# Fitting a minibinder to a Paenibacillus phage ABA sandwich protein

Let's begin on the surface our binder covers: a stretch of strands carrying valines and polar side chains, bordered by loops that display leucine, proline, tyrosine and neighbouring tryptophans. It belongs to our target, a phage ABA sandwich domain-containing protein from Paenibacillus.

Here is the target: MIDMSVKDMTDQHLNRVIAELMGYRVVNLNPEWWRNKAYWVLNEPLEERQHIGKGTEDEAWCEAPDYCNDPAASLEVQAAVIELDRVAYVNNLYEACYEFKRVKYSVWDEINIAFLLNASPRQRAEAAYLTLSSQD

And here is the starting minibinder, 75 residues long: SGLSPEEREEREMRIEYNQPALWLIEQIRKNGENLEGEDSRNIYFASRSVLRQVLREHGQYVSEEIKAEALEALR

Predicted structure:
Amino acid sequence: MIDMSVKDMTDQHLNRVIAELMGYRVVNLNPEWWRNKAYWVLNEPLEERQHIGKGTEDEAWCEAPDYCNDPAASLEVQAAVIELDRVAYVNNLYEACYEFKRVKYSVWDEINIAFLLNASPRQRAEAAYLTLSSQD
Amino acid sequence: SGLSPEEREEREMRIEYNQPALWLIEQIRKNGENLEGEDSRNIYFASRSVLRQVLREHGQYVSEEIKAEALEALR
């Protein structure tokens, strides 16, 4: 499989891989004698929220945070990733927000800061993924 | 058979939910002994979630004895 860019990931795919890196898991409870029932359950890393069992794996993953479209979820993962590696995150966010290399300053200026402050949830999610996936 | 459609449905639902409730109780107790293992921890918490769901949505079909055992396991 060739992964060309995080920018090519769908929102659903990016949300799932971020959740996996954050410690979310989907568990299939399907005992042999409980034949025609499948419960797919999202487990949170901190076990604070209890999720309803779903009929498919994809439905269970839909219970995970929508980092790409929910502003609050994107800010929560931003905060977590900043605690992990703020330098990597800020650099990755800058790359996600800035599509040209025309502005090549060695110091931060107001234009670059405004790009970061106006980042979309999707841009935050991309930066968070790149930071999380680069950890050893 | 002498059972109405409604009585047959109820009996089927009781069969349908009592065995799963017991199985989930067993999973909670078995896997709760080893929460350091990732697989055991995952099954433990997922089993708790589904057992709560069964009690909330279908508890009328679960026997009082099993329901009490489930509540103890969920403490």

The binder meets this surface with two helices. Each round edits the best binder so far, which we call the template, and is judged against it. All structures and binding outcomes here are computed predictions, with nothing measured.

## Round 1: Asn42 to His

We first change Asn42 to His, on the second helix, and predicted binding is essentially unchanged. Both residues rest against the target's Arg25 and make a backbone hydrogen bond to its Asn43. Histidine adds hydrogen bonding to Asn43 but loses the target's Val27, perhaps an even trade. We keep asparagine.

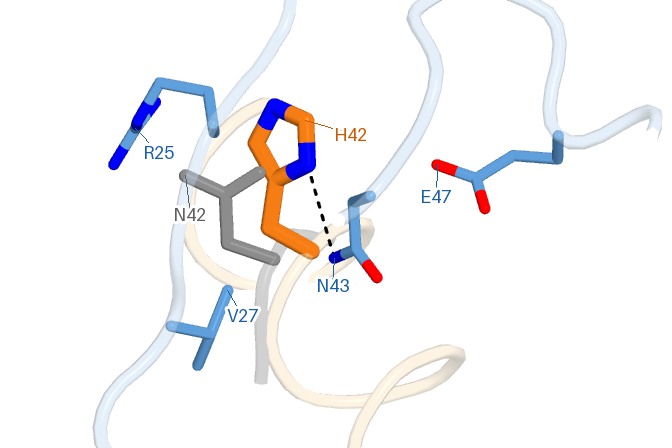
Binder Asn42 (gray) to His (orange), with target residues Arg25, Val27, Asn43 and Glu47 in blue. The close-ups each come from a single predicted structure, whose polar contacts are dashed; the description keeps to bonds found in a majority of the models.

## Round 2: Ala46 to Gln

One turn along, Ala46 to Gln sharply reduces predicted binding. Alanine nestles against the target's Val27, Leu29 and Val41, whereas the glutamine variant cannot be placed reliably. A longer, polar side chain probably finds no room on this greasy patch, and the template stands.

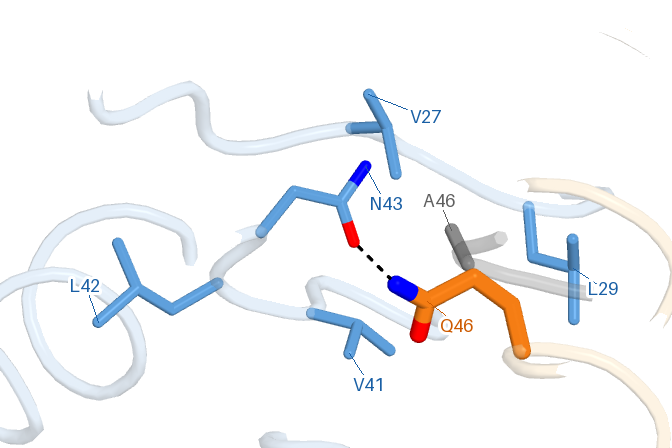
Ala46 to Gln, with target Val27, Leu29, Val41, Leu42 and Asn43.

## Round 3: Val50 to Ala

With Val50 to Ala, another turn along, predicted binding is reduced. Valine touches the target's Leu29 and Tyr39, but alanine reaches only Tyr39. Valine's extra methyl groups seem to fill useful space, so it stays.

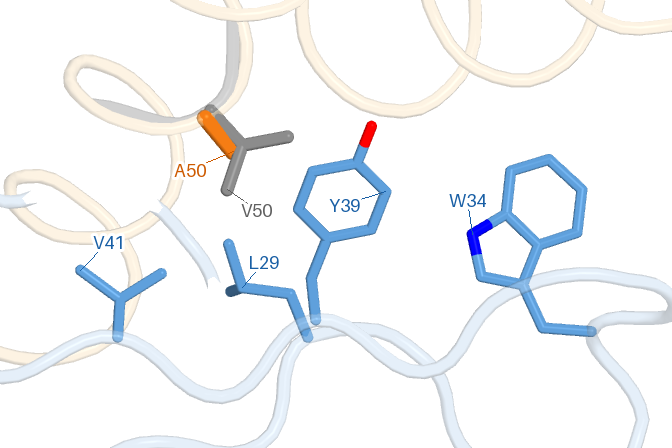
Val50 to Ala, with target Leu29, Trp34, Tyr39 and Val41.

## Round 4: Leu24 to Ala

On the first helix, Leu24 to Ala reduces predicted binding. Leucine lies against the target's Trp34, and with alanine the binder's position becomes uncertain. Lost hydrophobic bulk is a plausible cause. We retain leucine.

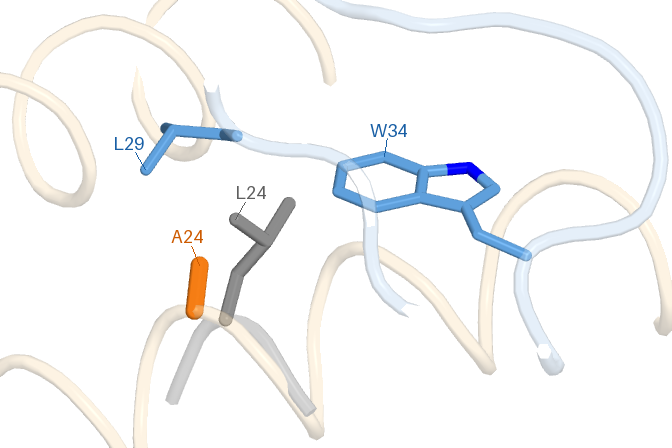
Leu24 to Ala, with target Leu29 and Trp34.

## Round 5: Gln53 to Ile

Back on the second helix, we try Gln53 to Ile and see reduced predicted binding. Glutamine leans on the target's Ile52 and hydrogen bonds to the backbone of its Gly53. Isoleucine's side chain cannot make that bond, which may be why no convincing arrangement emerges. Glutamine remains.

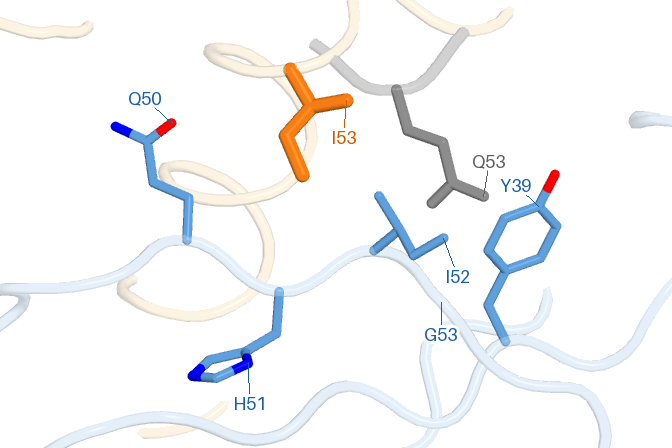
Gln53 to Ile, with target Tyr39, Gln50, His51, Ile52 and Gly53.

## Round 6: Pro20 to Leu

On the first helix, Pro20 to Leu improves predicted binding. Proline touches the target's Trp33 and Trp34; leucine keeps both and reaches its Tyr39. The binder's Glu16 and Tyr17 also settle against Trp34, while its Leu24 loses that contact.

Leucine probably suits these aromatic rings through its longer hydrophobic reach, and replacing proline may also steady the helix. This design becomes the template.

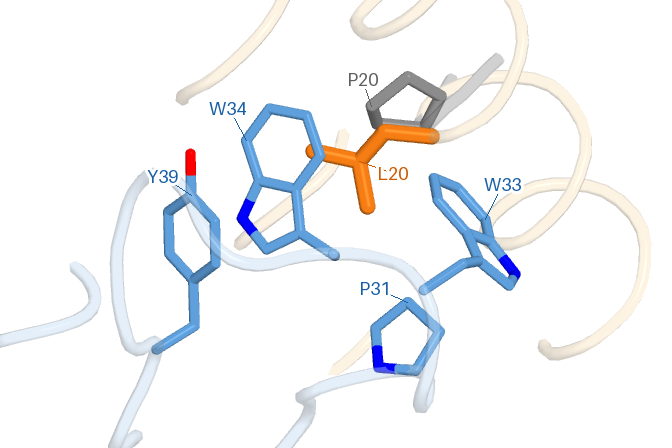
Pro20 to Leu, with target Pro31, Trp33, Trp34 and Tyr39.

## Round 7: Leu20 to Phe and Ala46 to Phe

Now we combine Leu20 to Phe with Ala46 to Phe, and predicted binding is greatly reduced. In the template, leucine meets the target's aromatic loop residues and alanine meets its Val27, Leu29 and Val41. The variant has no dependable placement. Round 2 makes crowding at binder position 46 a suspect, but we cannot separate the edits here. Both are dropped.

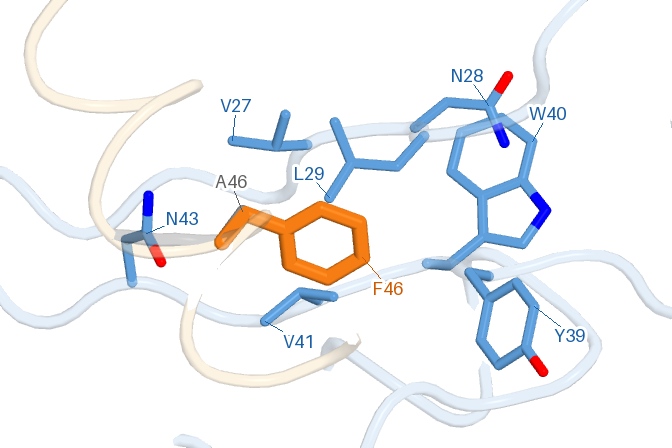
Ala46 to Phe, laid onto the earlier design's pose, with target Val27, Asn28, Leu29, Tyr39, Trp40, Val41 and Asn43.

## Round 8: Glu16 to Asp

Glu16 to Asp, on the first helix, leaves predicted binding about the same. The shorter acid still touches the target's Trp34 but gives up a hydrogen bond to its Asn36, suggesting that this bond contributes little. We stay with glutamate.

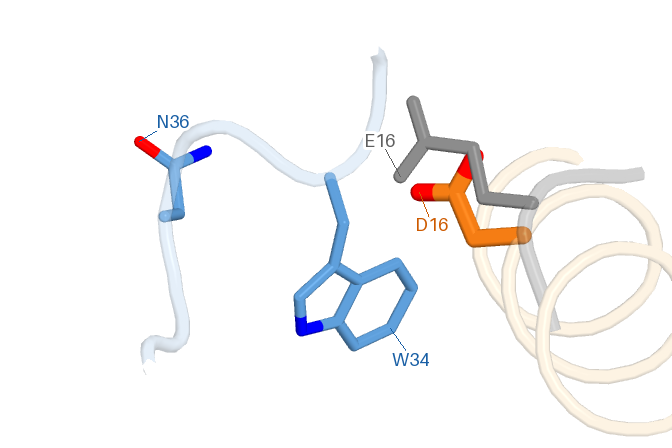
Glu16 to Asp, with target Trp34 and Asn36.

## Round 9: Glu33 to Lys

Reversing a charge with Glu33 to Lys leaves predicted binding effectively unchanged. Neither side chain at this first-helix position holds a lasting contact with the target. Elsewhere, binder Ser49 gains a hydrogen bond to target Gln50, without evident benefit. The edit is set aside.

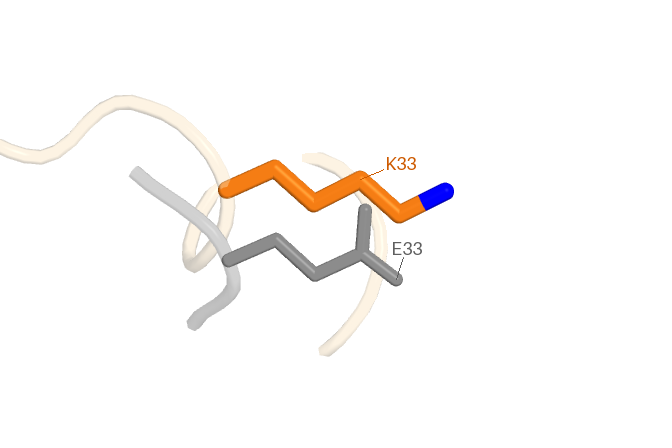
Glu33 to Lys, with no target residue near enough to draw.

## Round 10: Trp23 to Arg

When we change Trp23 to Arg, predicted binding is severely reduced. From the first helix, tryptophan spreads its rings across the target's Leu29, Pro31 and Trp33. Arginine only grazes Trp33, and a new hydrogen bond from binder Tyr17 to target Lys37 does not compensate. A flexible, charged chain appears to be a poor cover for this nonpolar loop, so tryptophan stays.

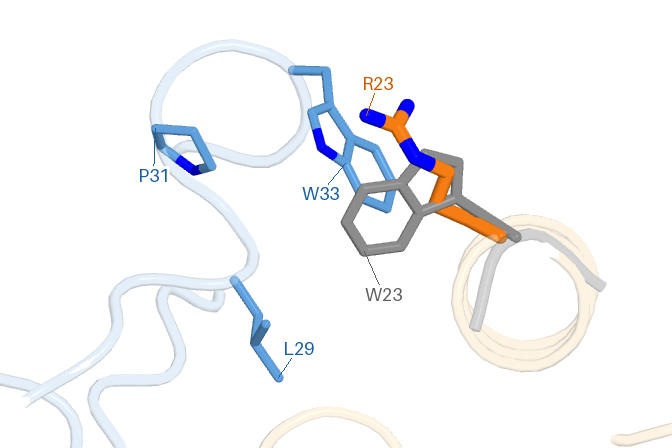
Trp23 to Arg, with target Leu29, Pro31 and Trp33.

## Round 11: Glu57 to Asp

Next comes Glu57 to Asp, far along the second helix, with predicted binding practically unchanged. Neither acid engages the target consistently, which fits that result. The template keeps glutamate.

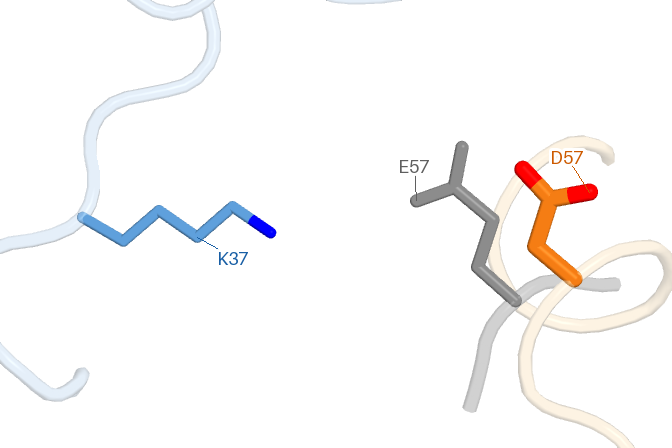
Glu57 to Asp, with target Lys37.

## Round 12: Ser47 to Ala and His58 to Asp

Together on the second helix, Ser47 to Ala and His58 to Asp improve predicted binding. Serine and alanine alike only brush the target's Leu29. Histidine has no regular partner on the target, whereas aspartate forms a salt bridge with its Lys37.

The wider interface shifts too. Binder Leu24 meets target Leu29, binder Gln53 meets target Tyr39, and binder Ser49 hydrogen bonds to target Gln50. Meanwhile, binder Leu20 leaves target Trp33 and Tyr39, and binder Asn42 leaves target Val27.

The salt bridge is an attractive explanation, but alanine also favors helices, and neither edit is tested alone. Both enter the template.

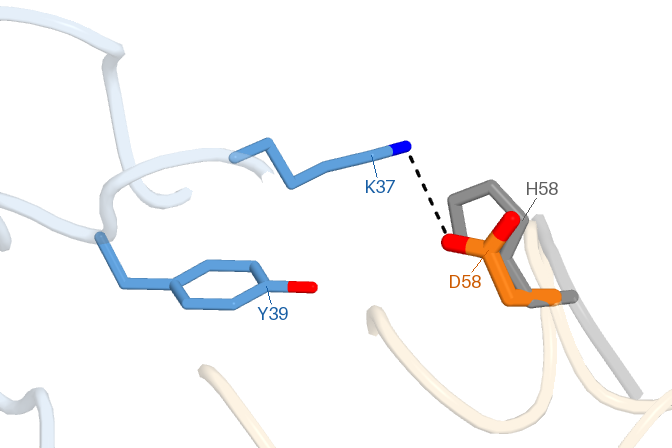
His58 to Asp, with target Lys37 and Tyr39.

## Round 13: Ala46 to Phe

Taken alone, Ala46 to Phe greatly reduces predicted binding. Alanine sits against the target's Val27 and Val41, and phenylalanine leaves us without a trustworthy complex. As with glutamine, the likely problem is size: the helix seems to pass too close to the strands for a large side chain. We keep alanine.

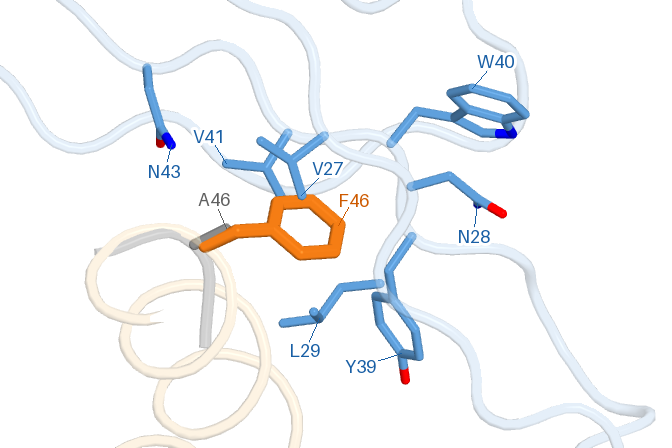
Ala46 to Phe, overlaid on the earlier design's pose, with target Val27, Asn28, Leu29, Tyr39, Trp40, Val41 and Asn43.

## Round 14: Leu24 to Ile and Val50 to Ser

Pairing Leu24 to Ile with Val50 to Ser gives strongly reduced predicted binding. Both original residues press on the target's Leu29. Isoleucine hardly reaches it, and serine retains only the target's Tyr39, just as alanine does in round 3. Poorer coverage of Leu29 is a reasonable inference, though other contacts shift and we cannot divide the blame. Neither edit is kept.

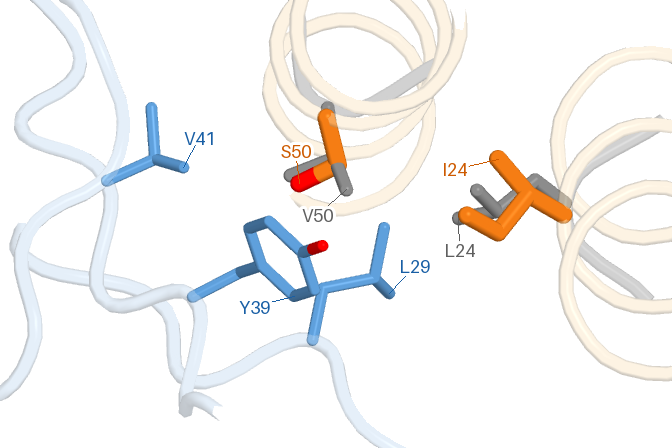
Val50 to Ser and Leu24 to Ile, with target Leu29, Tyr39 and Val41.

## Round 15: Gln19 to Leu and Gln53 to Arg

We make an edit on each helix, Gln19 to Leu and Gln53 to Arg, and predicted binding is sharply reduced. Leucine touches the target's Trp33, as glutamine does. Arginine keeps the target's Ile52 but loses its Tyr39, and bonds to the target backbone at Gln50 instead of Gly53.

The binder's Tyr17, Leu20 and Leu24 also lose contacts, while its Asn42 and Ala46 gain some. The binder may be tilting away from the loop, though either edit could be responsible. The template stands.

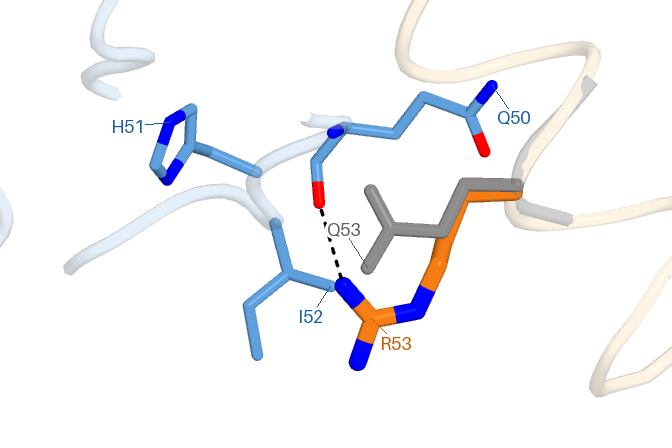
Gln53 to Arg, with the old binder laid onto the new pose beside target Gln50, His51 and Ile52.

## Round 16: Ser49 to Thr

After Ser49 to Thr, on the second helix, predicted binding is much the same. Serine's hydrogen bond to the target's Gln50 gives way to threonine's contact with its Val41. These may roughly cancel, and we retain serine.

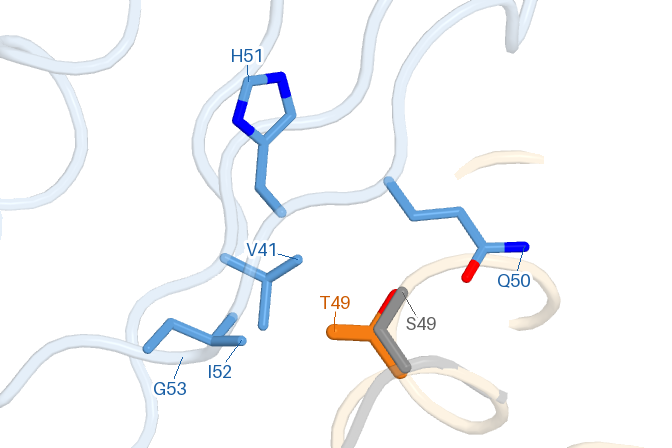
Ser49 to Thr, with target Val41, Gln50, His51, Ile52 and Gly53.

## Round 17: Phe45 to Tyr and Arg56 to Asn

On the same helix, Phe45 to Tyr and Arg56 to Asn leave predicted binding roughly unchanged. Phenylalanine rests on the target's Glu47, while tyrosine skims its Asn43, Glu47 and Gln50. Asparagine loses arginine's faint contact with target Ile52. These contacts appear to matter little, and neither edit goes forward.

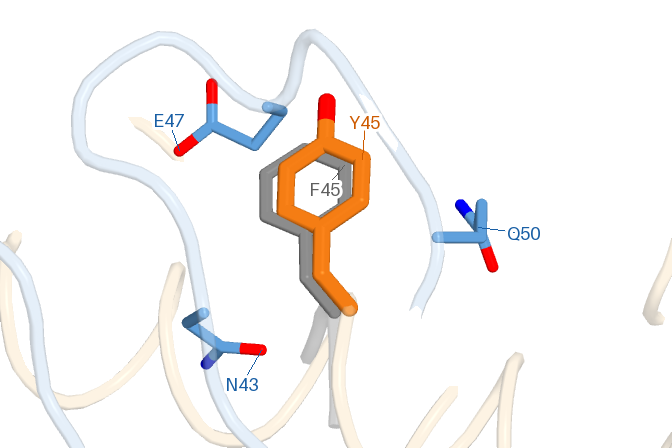
Phe45 to Tyr, with target Asn43, Glu47 and Gln50.

## What this target wants

Our best design is the template from round 12: SGLSPEEREEREMRIEYNQLALWLIEQIRKNGENLEGEDSRNIYFAARSVLRQVLREDGQYVSEEIKAEALEALR

It carries Pro20 to Leu, Ser47 to Ala and His58 to Asp. Predicted binding is greatly improved over the start, and the interface is modelled with confidence.

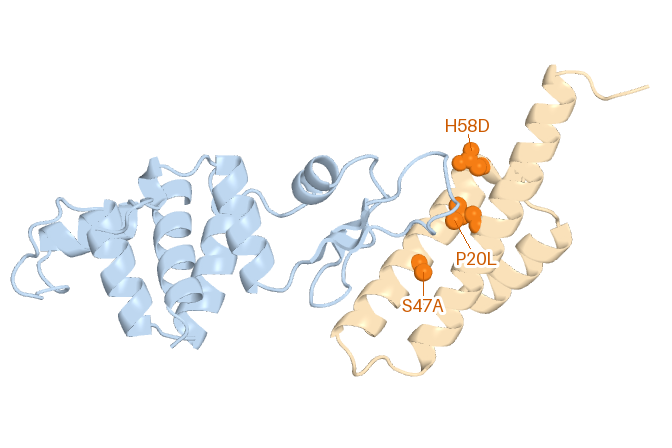
The final complex, with the target pale blue, the binder pale orange and side chains that differ from the start as orange spheres.

On the binder's first helix, the predictions favor generous hydrophobic cover for the target's loop: tryptophan at 23 across target Leu29, Pro31 and Trp33, leucine at 20 against target Pro31 and Trp34, and leucine at 24 beside target Leu29.

On the second helix, they favor a small alanine at 46 over the target's valines, valine at 50 between target Leu29 and Tyr39, and glutamine at 53 to reach the backbone of target Gly53. Acids at 57 and 58 both pair with target Lys37 in the final model, although the benefit of Asp58 is seen only alongside Ala47.

Binder positions 16, 33, 42, 45, 49, 56 and 57 tolerate the edits tried. What the predictions warn against is adding bulk at 46, shrinking 24 or 50, replacing the amide at 53 with a branched hydrocarbon, or trading the aromatic surface at 23 for a charge.